# Fitting an antibody Fv to a GreA/GreB C-terminal domain

This site poses a problem of mixed chemistry. An exposed loop puts an aspartate close to a pair of lysines, so a binder charge that complements one may repel another. Beside the loop lie strands bearing hydrophobic side chains, where shape matters.

The target is a transcription elongation factor GreA/GreB C-terminal domain-containing protein from Candidatus Buchananbacteria, possibly just one domain of it. All structures and binding changes here come from a model's predictions, not from lab measurements.

Target sequence: MFNKSNKINIGDKVLVVVNGEAQELEIVDSPVGDPKKSKISFLTPLAQAILGKGYPSRVTVKLPNGNNLECQLIKPILT

Starting Fv: VH: EVQLVQSGPELKKPGASVKVSCKASGYTFTDDPINWVRQAPGQGLEWMGWINTDTGKPTYADDFKGRFVFSLDTSVSTAYLQISSLKAEDTAVYYCERDNPYSNWGQGTLVTVSS VL: DIQVTQSPSSLSASVGDRVTITCITSTDVIWGINWYQQKPGKVPKLLISGTSVLLPGVPSRFSGSGSGTDFTLTISSLQPEDVATYYCLQKSRRIDTFGQGTKVEIK

This is the structural model for those sequences.
Amino acid sequence: MFNKSNKINIGDKVLVVVNGEAQELEIVDSPVGDPKKSKISFLTPLAQAILGKGYPSRVTVKLPNGNNLECQLIKPILT
Amino acid sequence: EVQLVQSGPELKKPGASVKVSCKASGYTFTDDPINWVRQAPGQGLEWMGWINTDTGKPTYADDFKGRFVFSLDTSVSTAYLQISSLKAEDTAVYYCERDNPYSNWGQGTLVTVSS
Amino acid sequence: DIQVTQSPSSLSASVGDRVTITCITSTDVIWGINWYQQKPGKVPKLLISGTSVLLPGVPSRFSGSGSGTDFTLTISSLQPEDVATYYCLQKSRRIDTFGQGTKVEIK
Repeated sequence: MFNKSNKINIGDKVLVVVNGEAQELEIVDSPVGDPKKSKISFLTPLAQAILGKGYPSRVTVKLPNGNNLECQLIKPILT
Repeated sequence: EVQLVQSGPELKKPGASVKVSCKASGYTFTDDPINWVRQAPGQGLEWMGWINTDTGKPTYADDFKGRFVFSLDTSVSTAYLQISSLKAEDTAVYYCERDNPYSNWGQGTLVTVSS
Repeated sequence: DIQVTQSPSSLSASVGDRVTITCITSTDVIWGINWYQQKPGKVPKLLISGTSVLLPGVPSRFSGSGSGTDFTLTISSLQPEDVATYYCLQKSRRIDTFGQGTKVEIK
């Protein structure tokens, strides 16, 4: 039963921990992000790995070069 | 059309200070950060840091923490780089750049520090 | 403390050659790599944003690719007007870092 989606979608602002650093990101529908505005392209490996995930979760981002990047999703504080 | 116009070349003695200006036009100045980039003669590009044009908060790369100060005057859409206690190694072209996906560069400002 | 290493530091190639420039980062890239071209005596020009997206007006012989820590700029058929120094820039939320540059010359 899913009365209300808590899954990450394009346009969402999410809080992630990557490389030991917590970052608030907005997933944007653009091939190019804008890092100083915390906007990450939906095409990036990180965005692709977290789209459709819920909170809390731990996600392994599999990069095309065979490396893995560990990402922890934390429920954002909204308002 | 977006333009970043920098102040003219400077010739300074060691120990002096310099302030380079970067006047933006053709977009809303507070929408995008301004980066500062240094290029010593015959050398590569060095990213110095950026200033958030909405909040005025500067961020500096490690090698540029100290004598380098970024500031703004939003009433005239202008970013500034001030370098104090000038050294000969500060001789370089200094660029400002609009930080967005499509980028715009100033023409560069040559600062020469010589006895 | 991100480090970015370009290779080679310089290269010389013939018109029509395929040229590949490599950019290796000390940490995995989350936000992407930009590629810049600087012709002698000119200001730098952004060629590629977000690792692989060509800016308007950039010839299609330029392409960018890569992920993680390994990124490339490719010129599929080198032209005389491509003589320049090329720089990669690792983007991030707080600190960006240039590679040291690759000087491209015609034989």

H: and L: mark the binder's heavy and light chains, numbered sequentially along each, and unprefixed residues belong to the target. Each mutant is built from and compared with the reference, the best design so far.

Initially, the target loop from P31 to S38 meets both chains. K36 forms a salt bridge with L:D96, and K37 forms one with H:D32. L:W31 lies between loop and strands, against L25, P35, S38, K39 and I40.

## 1. H:N100S + L:S92G + L:R93G

This mutant scores far below the reference. In CDR-L3, glycine keeps the backbone hydrogen bond from L:92 to K36, but at L:93 it loses arginine's contact with Q23 and hydrogen bond to S38. H:100 also loses a faint contact with D34. The missing side chain and a floppier loop are plausible causes, though the substitutions cannot be separated.

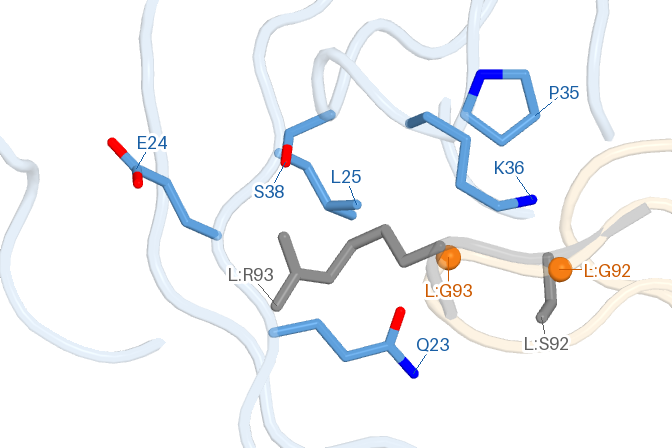
L:R93G and L:S92G near Q23, K36 and S38, with old side chains gray, new ones orange and target residues blue. These views use one predicted model apiece and draw its polar contacts as dashes; the description keeps to bonds found in a majority of the models.

## 2. L:S92N + L:R93Q + L:I95P

Predicted binding is greatly reduced, and the model cannot place the Fv reliably. Asparagine and glutamine can still hydrogen-bond, as the old residues did with K36 and S38. L:I95 has no stable target contact, but proline there could distort CDR-L3.

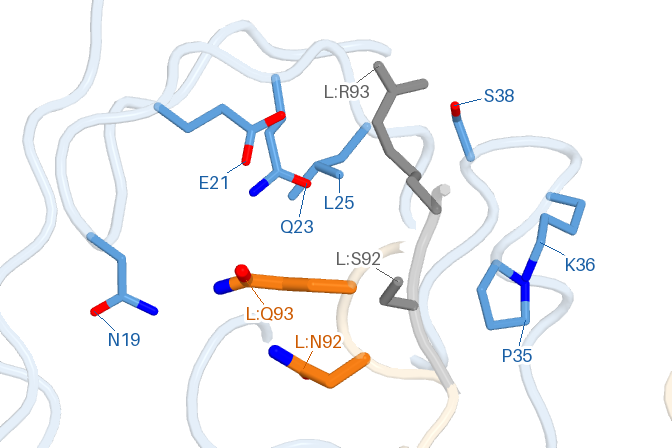
L:R93Q and L:S92N near Q23, K36 and S38, laid onto the reference pose.

## 3. H:D31Y + H:D32Y + L:K91Y

The calculation strongly disfavors these tyrosines and gives no dependable pose. In the reference, H:D31 makes a backbone hydrogen bond to K37, H:D32 pairs with its charge, and L:K91 rests against P35. Like-charge pairings with D34 and K36 are removed, but so is the negative charge facing K37.

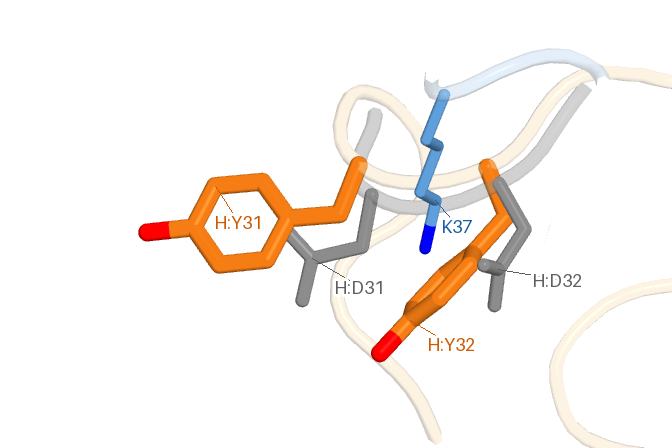
H:D31Y and H:D32Y beside K37, laid onto the reference pose.

## 4. H:P33N + L:W31Y + L:D96Y

This combination ranks far worse, with its placement uncertain. It alters the H:P33 contact with K36, removes the acid paired with that lysine, and shrinks the ring that spans L25, P35 and I40. Any of these could contribute.

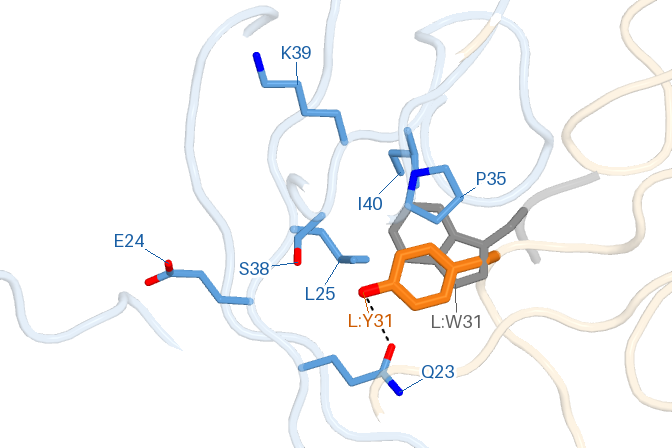
L:W31Y among L25, P35, S38, K39 and I40.

## 5. L:I30V

The mutant scores below the reference. Isoleucine in CDR-L1 reaches both V18 and L69, while valine, a carbon shorter, keeps only V18. Nearby, L:D28 loses its contact with L63. This hydrophobic strand surface appears to reward reach.

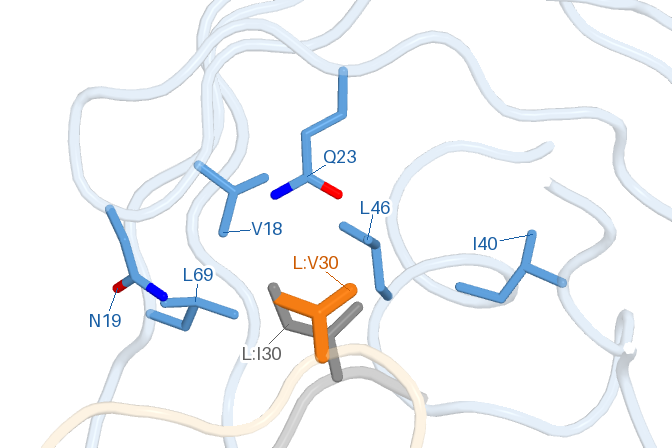
L:I30V beside V18 and L69.

## 6. H:P33Y + L:S92G + L:R94P

By the model, this mutant is far less likely to bind, and no trustworthy pose emerges. All the replaced residues border K36, although L:R94 only grazes it. A bulky tyrosine might crowd the lysine, or glycine and proline might reshape the CDR-L3 backbone that bonds to it.

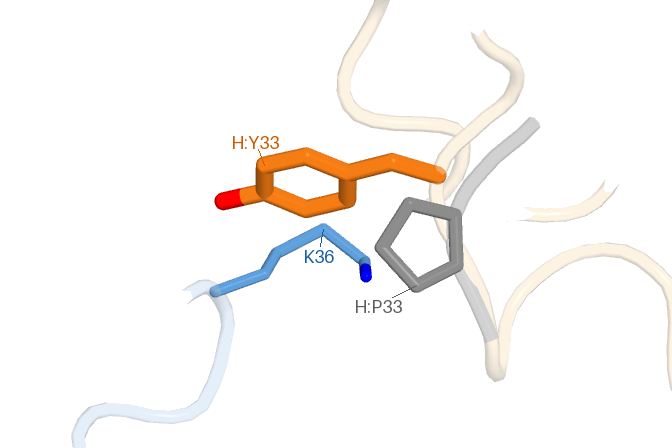
H:P33Y next to K36.

## 7. L:R94K

Predicted binding is essentially unchanged, so the reference stays. Arginine only brushes K36, and lysine brushes K36 and E21. Keeping the positive charge at such a peripheral position seems to make little difference.

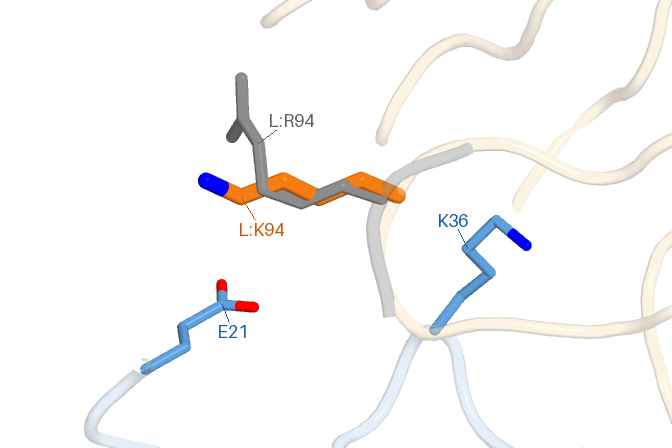
L:R94K with E21 and K36.

## 8. H:N100K + L:V53D + L:R93W

The set ranks much worse and leaves the binding geometry unresolved. Lysine at H:100 might complement D34, but aspartate at L:53 puts a charge where CDR-L2 meets the nonpolar P31 and V32. Tryptophan also replaces the flexible side chain bonded to S38. Either of the latter changes could be costly.

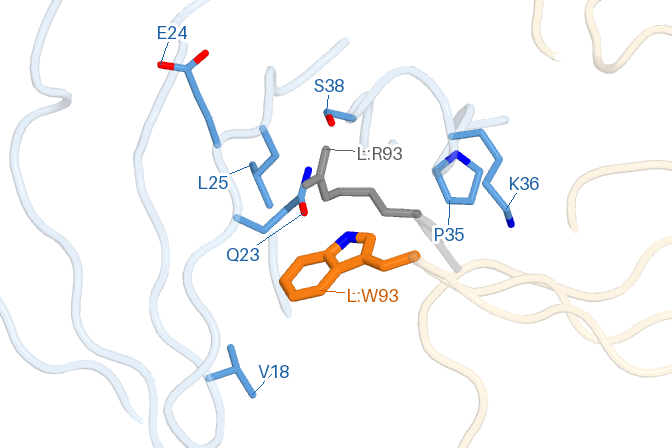
L:R93W near Q23, E24 and S38.

## 9. H:D32Y

On its own, this substitution scores far below the reference. The CDR-H1 aspartate forms a salt bridge with K37, whereas tyrosine makes no lasting target contact. That bridge appears to outweigh any repulsion from D34, and its loss could account for mutant 3.

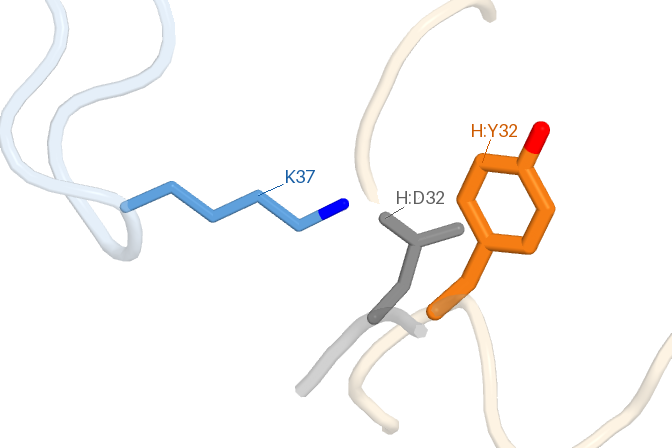
H:D32Y opposite K37.

## 10. H:D99Y

The calculation disfavors this mutant. The CDR-H3 aspartate sits near the like-charged D34, and tyrosine replaces that pairing with a contact to K36. L:K91 also loses its like-charge approach to K36. These changes look helpful, so the contacts do not explain the drop.

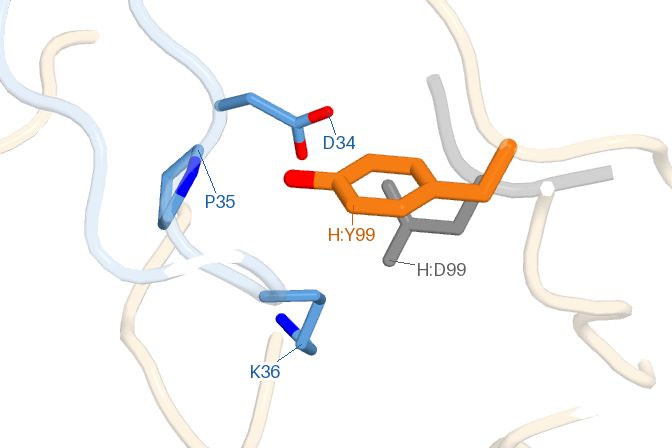
H:D99Y near D34, P35 and K36.

## 11. L:G32H + L:S92N + L:R93Q

Predicted binding is improved, and this mutant becomes the reference. Glycine at L:32 makes no stable contact, but histidine lies against G33 and P35. L:N92 retains the backbone bond to K36. L:Q93 keeps the hydrogen bond to S38 and trades the Q23 contact for a bond to the E24 backbone, a natural job for an amide.

Mutant 2 shares both CDR-L3 substitutions, which suggests that its proline is harmful, that the histidine is needed, or both.

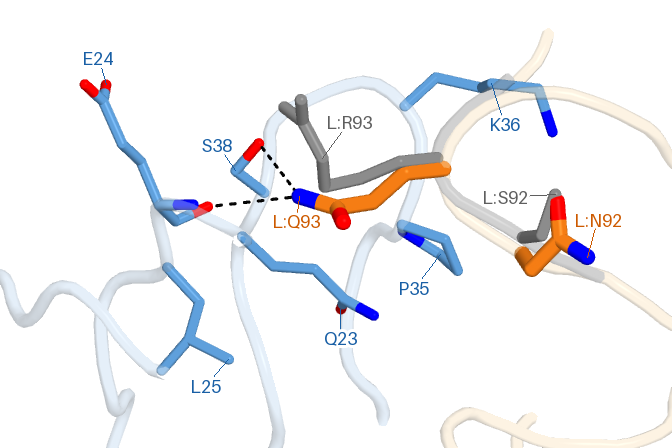
L:R93Q and L:S92N with E24, K36 and S38.

## 12. H:D99H

This mutant ranks far worse than the new reference. Histidine hydrogen-bonds to D34 and touches K36, while L:K91 loses its contact with P35. Both rings tried at H:99 lower predicted binding, so aspartate's small size, or its charge near the lysines, may matter more than its proximity to D34.

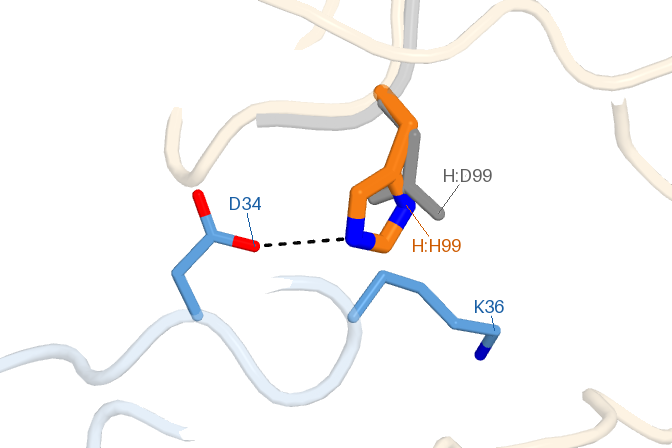
H:D99H with D34 and K36.

## 13. H:P101Y + L:W31T + L:G50K

By the model, binding is much less likely, and the pose is unreliable. Threonine cannot cover the surface that tryptophan does. Meanwhile, large side chains arrive around V32, which H:P101 contacts and L:G50 skims. Both a cavity and crowding are possible.

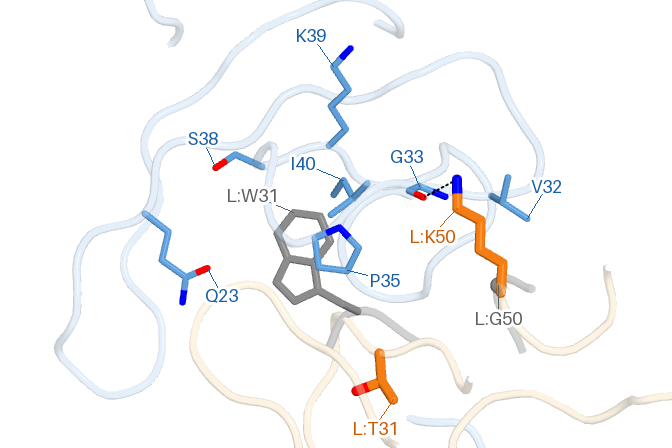
L:W31T and L:G50K near V32, P35 and I40.

## 14. H:P101S + L:W31R + L:D96E

The mutant scores far below the reference, without a convincing pose. Serine replaces the nonpolar ring against V32, arginine brings positive charge toward K39, and glutamate lengthens K36's partner. Every replacement of L:W31 has ranked far worse, but always alongside other substitutions.

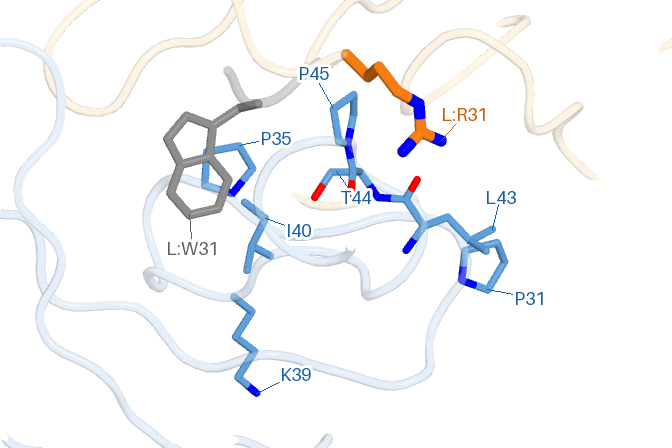
L:W31R near P35, K39 and I40, laid onto the reference pose.

## 15. L:D28F

The calculation favors this substitution, and it is carried forward. In the preceding reference, the CDR-L1 aspartate only skims L63, N67 and L69. Phenylalanine settles against both leucines, although L:S67 loses its contact with P64. Covering hydrophobic strand residues with a ring instead of a charge probably explains the gain.

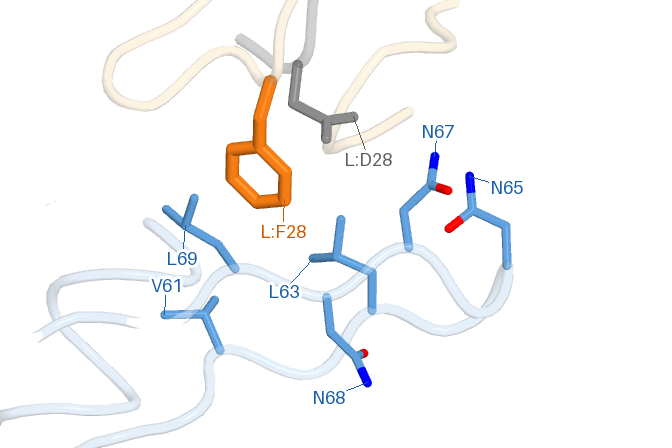
L:D28F beside L63, N67 and L69.

## 16. L:F28D + L:H32F + L:G50M

Predicted binding is sharply reduced, and the model finds no reliable arrangement. The reversion gives up the ring on L63 and L69, already shown to be favored over aspartate. Phenylalanine against G33 and P35, or methionine beside V32, may add to the penalty.

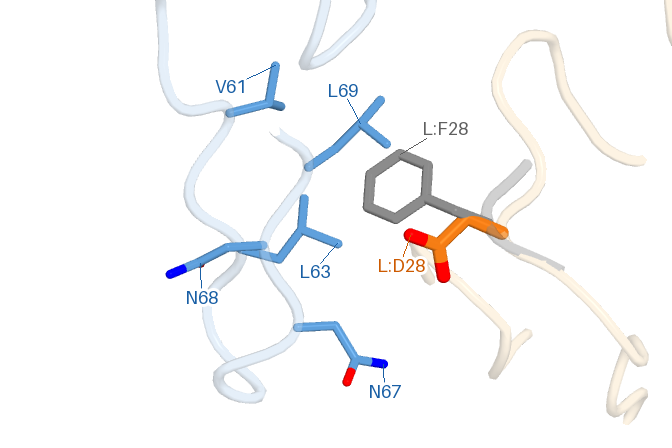
L:F28D near L63 and L69, laid onto the reference pose.

## 17. L:F28V + L:G50V + L:R94E

This mutant ranks far worse, and its placement is doubtful. Valine at L:28 is hydrophobic but may be too short to span L63 and L69. L:50 gains a branched side chain near V32, and L:94 reverses its charge near K36. Their separate effects are unknown.

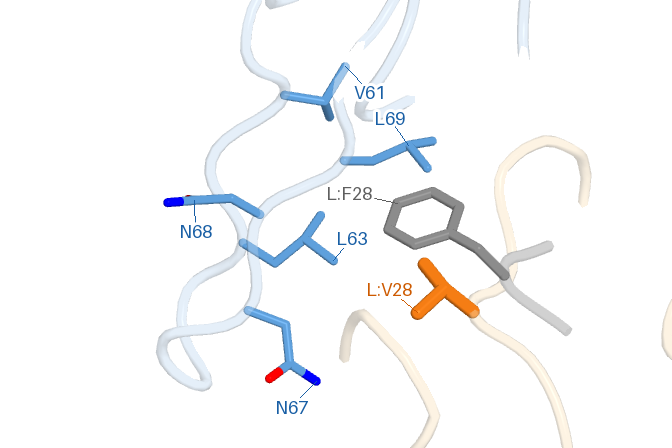
L:F28V near V61, L63 and L69.

## 18. H:D31W + H:W50Y + L:G50F

The calculation strongly disfavors the combination and cannot settle on a pose. It removes an acid near K37, shrinks the CDR-H2 ring flanking K36, and adds bulk beside V32. Every mutant that enlarges L:G50 ranks far worse, hinting at limited room, though none tests it alone.

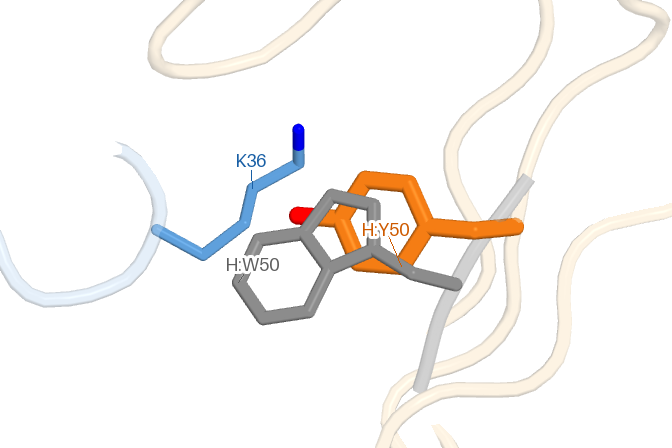
H:W50Y next to K36.

## What this target wants

The best design is mutant 15, which carries L:D28F + L:G32H + L:S92N + L:R93Q. It ranks better than the start and has a confidently predicted interface.

Final Fv: VH: EVQLVQSGPELKKPGASVKVSCKASGYTFTDDPINWVRQAPGQGLEWMGWINTDTGKPTYADDFKGRFVFSLDTSVSTAYLQISSLKAEDTAVYYCERDNPYSNWGQGTLVTVSS VL: DIQVTQSPSSLSASVGDRVTITCITSTFVIWHINWYQQKPGKVPKLLISGTSVLLPGVPSRFSGSGSGTDFTLTISSLQPEDVATYYCLQKNQRIDTFGQGTKVEIK

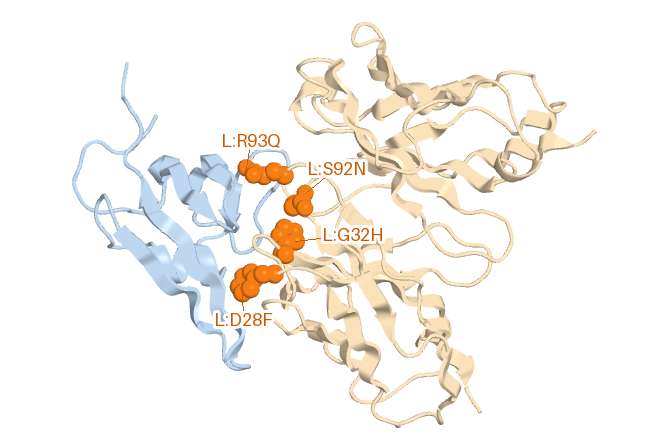
The final complex, with the target pale blue, the binder pale orange and side chains changed from the start as orange spheres.

At the loop, the predictions favor acids facing the lysines. H:D32 pairs with K37, and L:D96 pairs with K36, which also meets H:W50 and the L:N92 backbone. The case for H:D32 is the firmest because it was tested alone. Aspartate is also preferred over either ring tried at H:99, despite nearby D34.

On the strands, they favor hydrophobic side chains with reach: L:F28 over L63 and L69, and L:I30 against V18. L:W31 spans strands and loop, while L:V53 and H:P101 offer nonpolar surfaces to V32. L:H32 against G33 and P35, and the L:Q93 amide bonded to E24 and S38, are favored as a group with L:N92.

The predictions argue against shortening L:I30, returning L:F28 to aspartate, or removing an acid just because a like charge is close. On weaker evidence from combined substitutions, they also discourage replacing L:W31, enlarging L:G50, and putting glycine or proline into CDR-L3.